Design review of a nanobody against a Bradyrhizobium DUF1488 protein

The target is a DUF1488 domain-containing protein from Bradyrhizobium, with this sequence: MPKSRSSRAQQRFAADKPDDSQHCPAGLDWDDLMPLTRDRIIGHDLERLAFRFTMLNEGEAVHCQISDAAMDELAGMQGTESSARQAQFLSLRETIERIASEIYDEAPRVQGYVVRIFMRHLGR

The binder is a 116-residue nanobody, which starts as: QLQLVESGGGLVQAGGSLRLSCTASGSASRFGWFRQGPGKEREFVAVITWRDGNTYYVDSVKGRFTISRDNAKNTLYLQMNSLKSEDTAVYYCAARRIEGLLTDYWGKGTRVTVSS

Predicted structure:
């Protein structure tokens, strides 16, 4: 029985799913708390090598991005072409947005803060 | 590693009040309280986010319990009012960090017993 909850990307996915123990199926779980809400897809940015999107904090736009490496890692892929990135993002959108909200919750309170998801946020 | 130490548990009469404290050794994206009653699974009670201080509660405690934080003391509180026998449980302080993994940290718990 490993401390599999410390297994990087898999622990995130396991925490999002009712797998064996501590989920609260009938009630609010603190995993369900996500202060940022979904907003717009901007798209893949070849100069930044990242996929850009926005979320809302009480109606105000928060700019977010996820690096190509991080999005591939979440997908279990390598070298995804730009033309496939929107489909890849859509398939992972809920997970990416949860990570973005969590990063935002630890972020300093500065004007114009951009949430940037990198490999290190996946335990890499 | 983030360390969490709860205190403030004890025996209290139904209708009474109790304040739990949890001292944290560092920061986190959110702090919360969970509880585990006799023969029951651990359940969520309340959470507060670090950045904006947003709070959320399980319905059964809404209006009776208040989560708060004292940043200067690095301390989390749970003010419990109008206590009922069903609030009897071991209460656990919890925190979540995003550095590396979404990792949850737990205290050892403090026991609250509500008597009739």
């Amino acid at each position: 029985m490993p401390k599999s909850r410390s297994s990087r990307a898999q622990q995130r996915f396991a925490a999002d799913k009712p797998d064996d123990s501590q989920h609260c199926p009938a009630g609010l779980d603190w995993d369900d708390l996500m202060p940022l809400t979904r907003d717009r897809i901007i798209g893949h940015d070849l100069e930044r090598l990242a996929f850009r999107f926005t979320m809302l904090n009480e109606g105000e736009a928060v700019h977010c991005q996820i690096s190509d490496a991080a999005m591939d890692e979440l997908a279990g892929m390598q070298g995804t072409e730009s033309s496939a990135r929107q489909a890849q993002f859509l398939s992972l959108r809920e997970t990416i947005e949860r990570i973005a909200s969590e990063i935002y919750d630890e972020a300093p309170r500065v004007q114009g803060y951009v949430v940037r998801i990198f490999m290190r946020h996946l335990g890499r | 590693q983030l360390q969490l130490v709860e205190s403030g548990g004890g025996l209290v009469q139904a209708g009474g009040s109790l304040r739990l404290s949890c001292t944290a050794s560092g920061s986190a994206s959110r702090f919360g309280w969970f509880r585990q009653g006799p023969g029951k699974e651990r359940e969520f009670v309340a959470v507060i986010t670090w950045r904006d201080g947003n709070t959320y509660y399980v319905d059964s405690v809404k209006g009776r319990f208040t989560i708060s934080r004292d940043n200067a003391k690095n301390t989390l509180y749970l003010q419990m009012n109008s206590l009922k026998s069903e609030d009897t449980a071991v209460y656990y302080c919890a925190a979540r960090r995003i550095e590396g993994l979404l990792t949850d940290y737990w205290g050892k718990g403090t026991r609250v017993t509500v008597s009739s």

The site combines two parts of the target: a short stretch from Leu28 to Leu33, containing Trp30, and a helix bearing the acidic Glu102, Asp105 and Glu106. Target Arg109 and the C-terminal residues around His121 also take part. Numbering is sequential along each chain and follows no antibody scheme.

All structures and binding effects here are computed, and none is measured. Each round mutates the baseline, meaning the best binder so far.

Round 1 puts aspartate in place of Gly100, whose backbone hydrogen-bonds to those of target Arg120, Leu122 and Gly123. The prediction flags a large affinity gain, and Asp100 joins the baseline. The pose shifts: Asp100 simply rests against target Gly123, binder Glu99 bonds to that residue's backbone, and binder Arg96 gains a salt bridge to target Glu102, while binder Arg30 loses one to target Asp105. The benefit probably comes from this resettling more than from any contact of the aspartate itself.

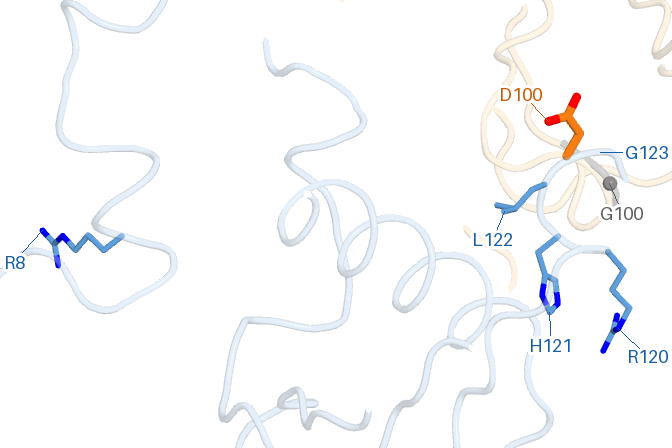
Aspartate (orange) in place of Gly100 (gray), with target Arg8 and Arg120 to Gly123 (blue). Each close-up shows one of several predicted models, with close polar atoms joined by dashes; the text follows the consensus of the predictions, so the two can differ.

Round 2 tries glutamate in place of Arg96, which lies against target Trp30 and forms salt bridges with Asp31 and Glu102. Carrying this mutation, the binder is predicted to be greatly impaired, and the baseline stands. No reliable pose emerges, but a negative charge between two target acids would likely turn attraction into repulsion.

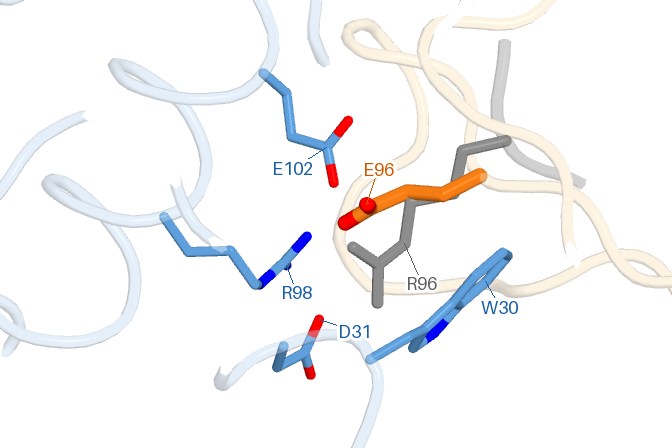
Glutamate in place of Arg96, overlaid on the earlier pose, with target Trp30, Asp31, Arg98 and Glu102.

Round 3 puts leucine in place of Asp100, which touches target Gly123. The computed verdict is strongly unfavorable, so aspartate stays. The variant cannot be placed with confidence, leaving no contacts to explain the loss. A greasy side chain may suit this position poorly.

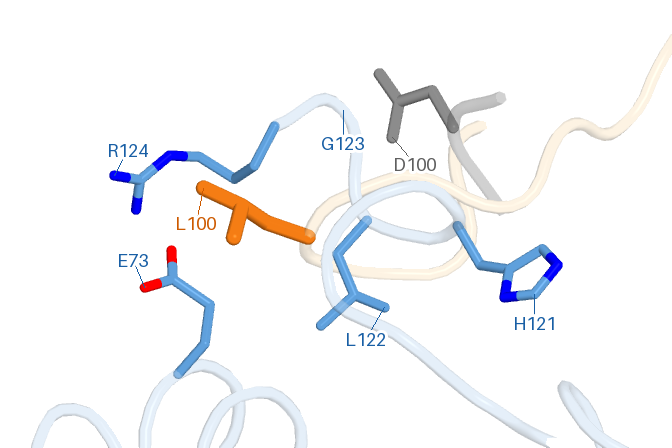
Leucine in place of Asp100, overlaid on the earlier pose, with target Glu73 and His121 to Arg124.

Round 4 tests serine in place of Arg51, which contacts target Asp105 and sits against the like-charged Arg109. A possible affinity loss is predicted, and Arg51 is kept. In a shifted pose, serine hydrogen-bonds to the backbone of target Asp105 and touches Glu106. Arginine's reach and charge beside these acids may be worth more than relief from the repulsion.

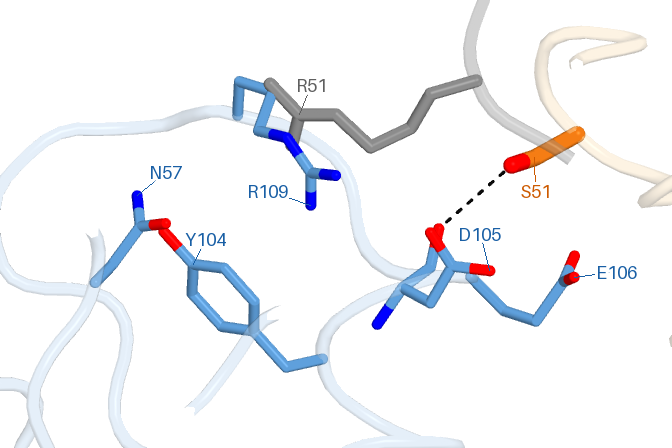
Serine in place of Arg51, with target Tyr104, Asp105, Glu106 and Arg109.

Round 5 combines tyrosine in place of Val47 with isoleucine in place of both Arg51 and Asp104. Val47 touches target Trp30 and Leu33, Arg51 meets target Asp105 and Arg109, and Asp104 lies against target Trp30. Modelled binding is weaker than the baseline's, and the set is dropped. Tyr47 bonds to the backbone of target Leu33 and Ile51 lies along target Asp105 to Ala107, but positions 47 and 104 both leave the tryptophan. That loss may matter, though no single mutation can be blamed.

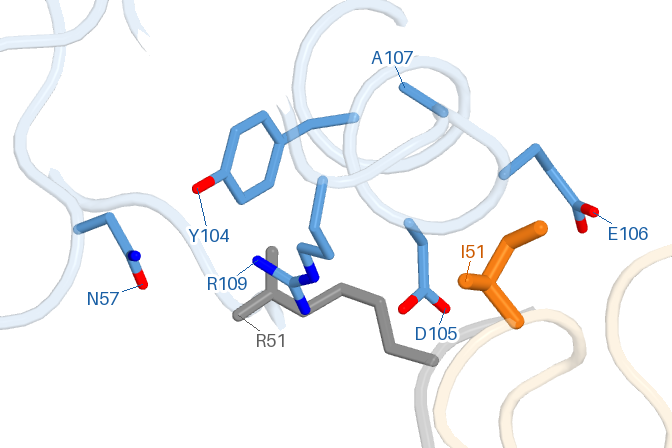
Isoleucine in place of Arg51, with target Tyr104 to Ala107 and Arg109.

Round 6 puts arginine in place of Asp52, which only grazes target Arg109. The predicted verdict is favorable, and Arg52 enters the baseline. With a shift in pose, it hydrogen-bonds to the backbone of target Ala107 and lies against Arg109, while binder Arg51 moves onto target Glu106. The longer side chain apparently gains enough from reaching this loop to offset the neighboring positive charge.

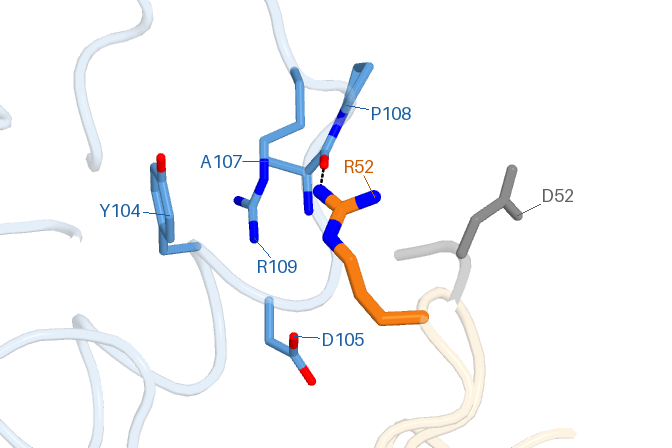
Arginine in place of Asp52, with target Asp105, Ala107, Pro108 and Arg109.

Round 7 tries leucine in place of Ile98, which rests on target Ile103, Glu106 and His121. The calculation suggests little effect on affinity, and the baseline is unchanged. Leucine keeps the Ile103 and His121 contacts and gives up Glu106, so the two isomers seem to cover this patch about equally well.

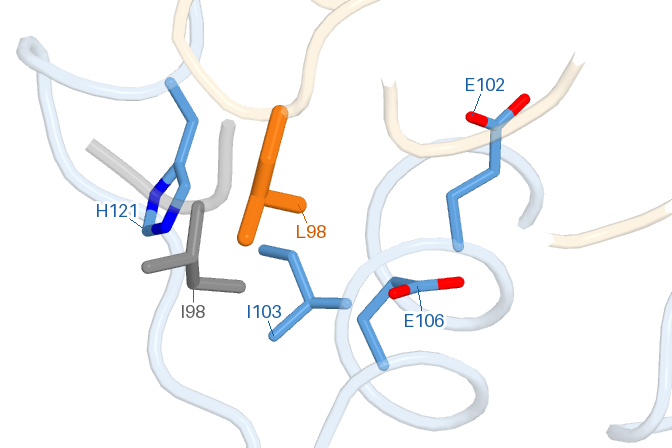
Leucine in place of Ile98, with target Glu102, Ile103, Glu106 and His121.

Round 8 puts glutamate in place of Leu101, which nestles against target Ile99, Glu102 and Ile103 while its backbone bonds to target Arg98 and His121. Predicted binding is severely impaired, and leucine stays. The pose shifts, and glutamate trades those contacts for a salt bridge with target Arg8. A largely hydrophobic patch edged by an acid is probably a poor home for a carboxylate.

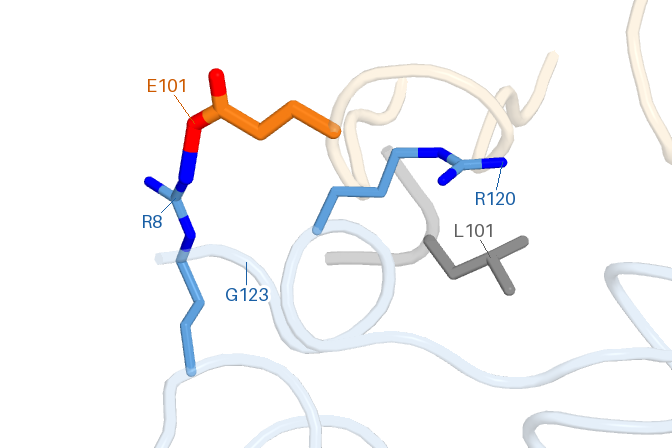
Glutamate in place of Leu101, with the old binder overlaid on the new pose beside target Arg8, Arg120 and Gly123.

Round 9 brings leucine in place of Ala95 and histidine in place of both Ile98 and Leu101. Ala95 scarcely reaches target Trp30, while the other two share the surface around target Ile103 and His121. The computed verdict is strongly unfavorable, and none is retained. His98 hydrogen-bonds to target Glu106 and His101 to target Glu102, but neither touches Ile103. Polar bonds may be a poor substitute for that hydrophobic cover, although the three effects cannot be separated.

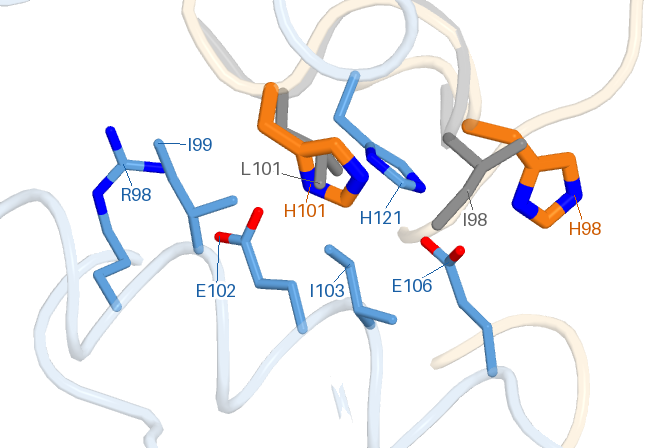
Histidines in place of Leu101 and Ile98, with target Ile99, Glu102, Ile103, Glu106 and His121.

Round 10 tests glycine in place of Arg52, the partner of target Ala107 and Arg109. The prediction flags a loss of affinity, so arginine remains. Glycine makes no lasting contact, and binder Arg51 no longer lies against target Glu106, supporting the idea that a long side chain helps hold this edge.

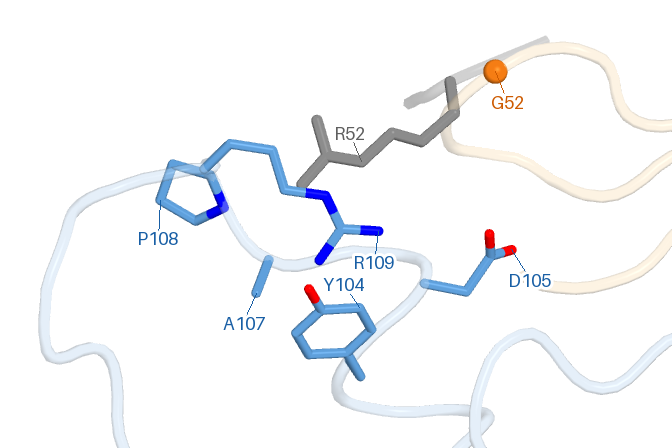
Glycine in place of Arg52, with target Asp105, Ala107, Pro108 and Arg109.

Round 11 puts aspartate in place of Ser29, which touches target Glu106. With this mutation the nanobody is expected to bind far less well, and serine is kept. Aspartate still meets Glu106 in a shifted pose, making repulsion between the two acids the likely cause.

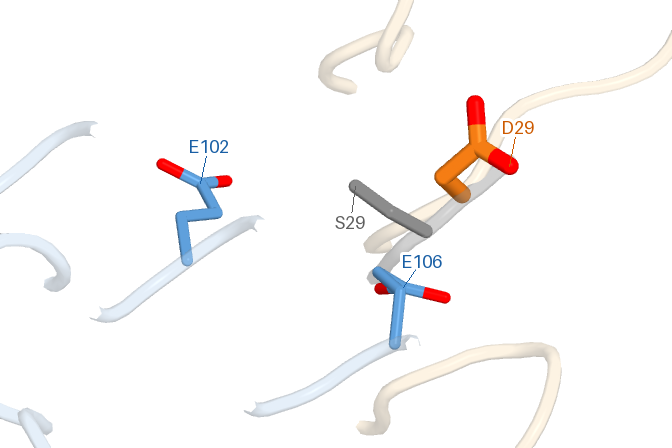
Aspartate in place of Ser29, with target Glu102 and Glu106.

Round 12 tries tryptophan in place of Val47, which sits against target Trp30 and Leu33. The modelled verdict is unfavorable, and valine stays. Tryptophan keeps both partners, but binder Arg30 loses its hydrogen bond to the Leu33 backbone while picking up target Met34 and Asp105. The extra bulk may disturb an already close fit.

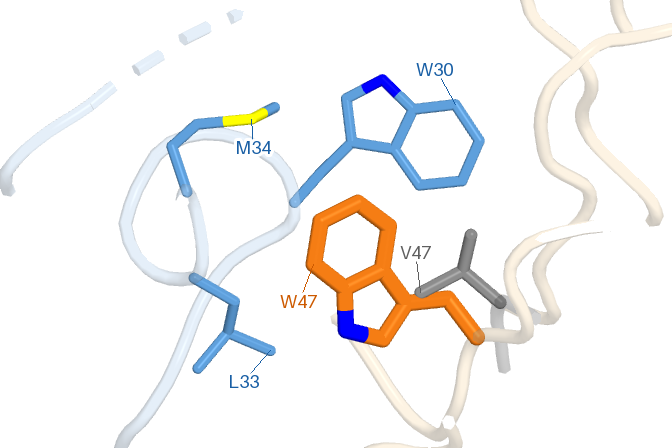
Tryptophan in place of Val47, with target Trp30, Leu33 and Met34.

Round 13 combines arginine in place of Ser29, tryptophan in place of Tyr56 and arginine in place of Leu102. On the target, the serine touches Glu106, the tyrosine Leu28 and Leu33, and the leucine Leu74 and Leu122. A large affinity loss is predicted, and the baseline holds. There is no dependable pose to interpret. Placing a charge against two leucines is a plausible cost, but it is not tested alone.

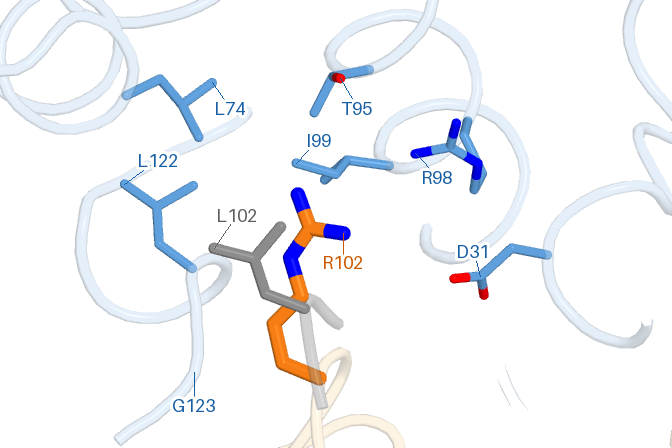
Arginine in place of Leu102, with target Leu74, Thr95, Arg98, Ile99 and Leu122.

Round 14 puts proline in place of Asn54, which only brushes target Leu33 and Asp105. The variant is impaired in computed binding and is set aside. Proline has no steady partner, and the pose shifts. The contacts do not explain the loss, though proline may constrain the binder loop unfavorably.

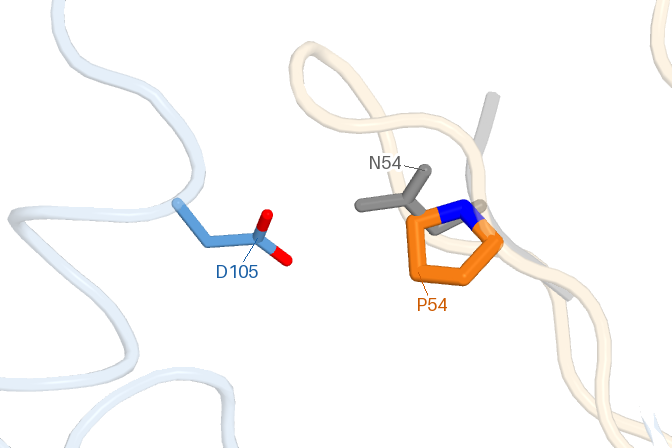
Proline in place of Asn54, with target Asp105.

Round 15 brings tyrosine in place of Arg51, phenylalanine in place of Arg52 and serine in place of Asp100. The arginines bond to the backbone at target Glu106 and Ala107, and the aspartate touches target Gly123. The predicted verdict is neutral, and the baseline stays. The binder docks differently, however, with Tyr51 on target Thr95 and Ile99, Phe52 on target Ile99, Glu102, Ile103 and His121, and Ser100 free of steady contact. The aromatics take over much of the patch used by binder Leu101, which suggests that it attracts hydrophobic groups in either pose.

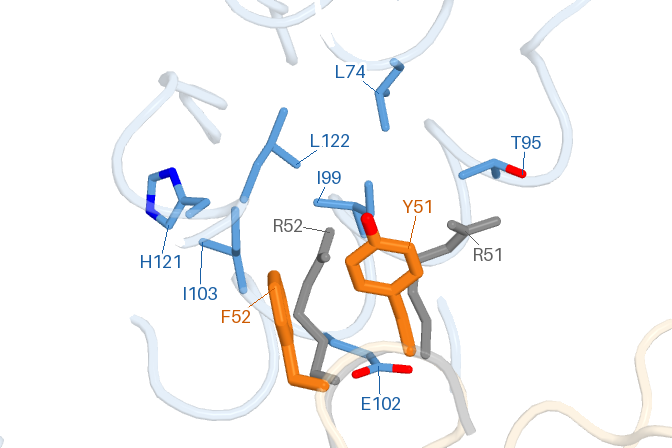
Phenylalanine in place of Arg52 and tyrosine in place of Arg51, with the old binder overlaid on the new pose beside target Thr95, Ile99, Ile103 and His121.

Round 16 combines methionine in place of Phe31 with leucine in place of both Tyr56 and Ile98. Phe31 grazes target Trp30, Tyr56 covers target Leu28 and Leu33, and Ile98 meets target Ile103, Glu106 and His121. The prediction flags an affinity gain, and all three join the baseline. Met31 remains marginal to the interface, Leu56 touches target Asp32 and Leu33, and Leu98 touches target Ile103 and Glu106. Since Leu98 alone is neutral, the gain probably involves position 31 or 56, but the contacts do not say which.

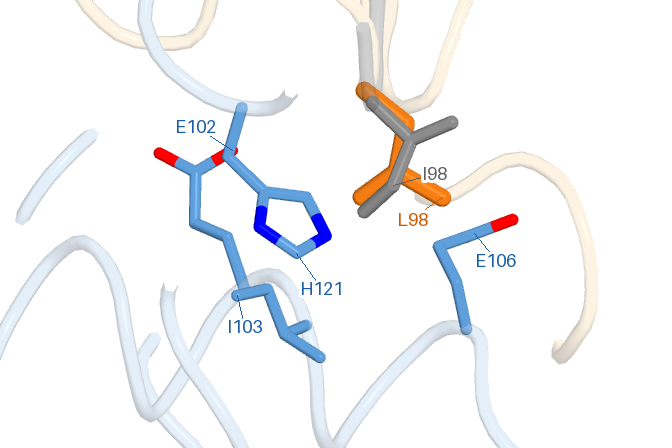
Leucine in place of Ile98, with target Glu102, Ile103, Glu106 and His121.

Round 17 tests asparagine in place of Thr49, histidine in place of Asn54 and tyrosine in place of Arg96. Thr49 touches target Leu33 and hydrogen-bonds to Asp105, Asn54 skims the same pair, and Arg96 bridges target Asp31 and Glu102 beside Trp30. Carrying these, the binder is predicted to be much weaker, and all are discarded. No trustworthy pose results. Losing the Arg96 salt bridges would fit round 2, although the other mutations may contribute.

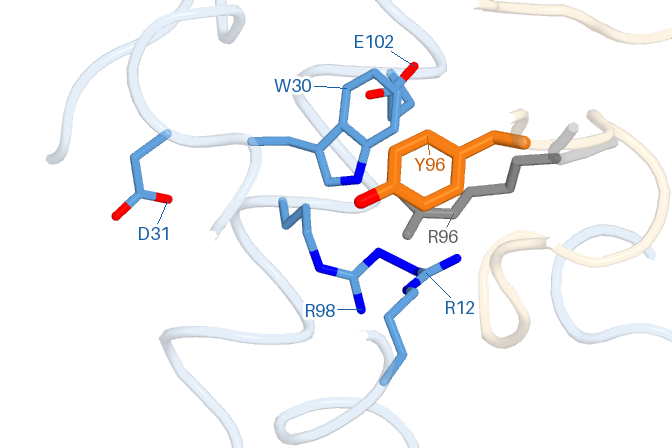
Tyrosine in place of Arg96, with target Trp30, Asp31, Arg98 and Glu102.

Round 18 puts tryptophan in place of Leu98, which lies on target Ile103 and Glu106. The computed verdict is unfavorable, and leucine is kept. Tryptophan holds both contacts and adds target Glu102, but binder Ser29 loses touch with target Glu106. The large ring may crowd a space that suits leucine or isoleucine.

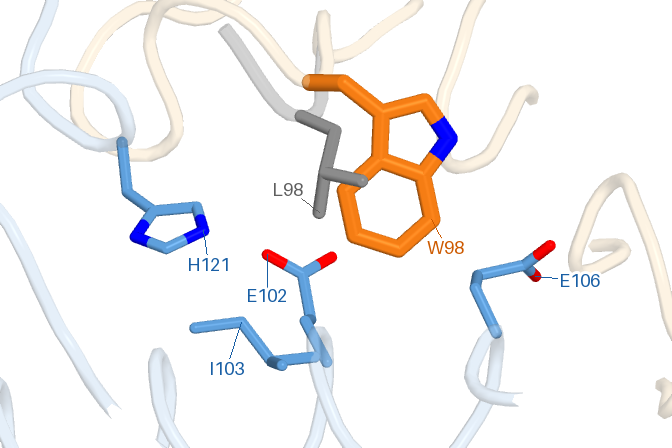
Tryptophan in place of Leu98, with target Glu102, Ile103, Glu106 and His121.

The best design overall is that of round 16, which differs from the start by Met31, Arg52, Leu56, Leu98 and Asp100. It is predicted to bind far better than the start, with a confidently modelled interface. Its sequence is: QLQLVESGGGLVQAGGSLRLSCTASGSASRMGWFRQGPGKEREFVAVITWRRGNTLYVDSVKGRFTISRDNAKNTLYLQMNSLKSEDTAVYYCAARRLEDLLTDYWGKGTRVTVSS

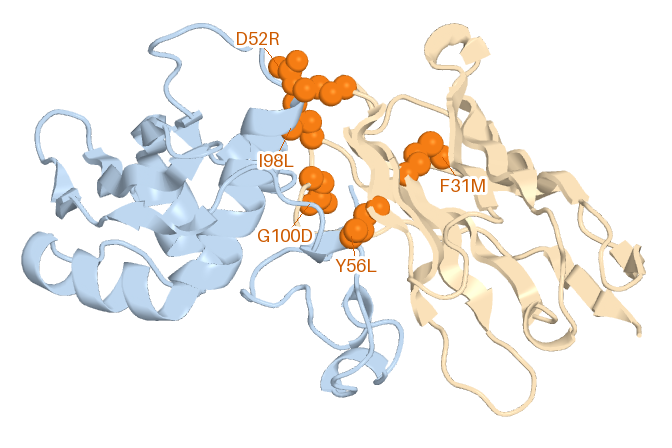
The final complex, with the target pale blue, the binder pale orange and the side chains that differ from the start as orange spheres.

The predictions favor a binder that covers two hydrophobic areas and complements the acids between them. Target Trp30 is surrounded by binder Arg30, Phe34, Phe44, Val47, Ala94, Arg96 and Asp104, with compact valine preferred at 47 and Leu56 nearby on target Leu33. The second area, formed by target Leu74, Ile99, Ile103 and Leu122, takes medium-sized aliphatic side chains at binder positions 98, 101 and 102.

Among the binder's polar positions, the predictions favor arginine at 96 to pair with target Asp31 and Glu102, arginines at 51 and 52 to reach the target backbone from Asp105 to Ala107, and aspartate over glycine or leucine at 100. They argue against acids at 29, 96 and 101, tryptophan at 47 or 98, proline at 54, and very short side chains at 51 or 52.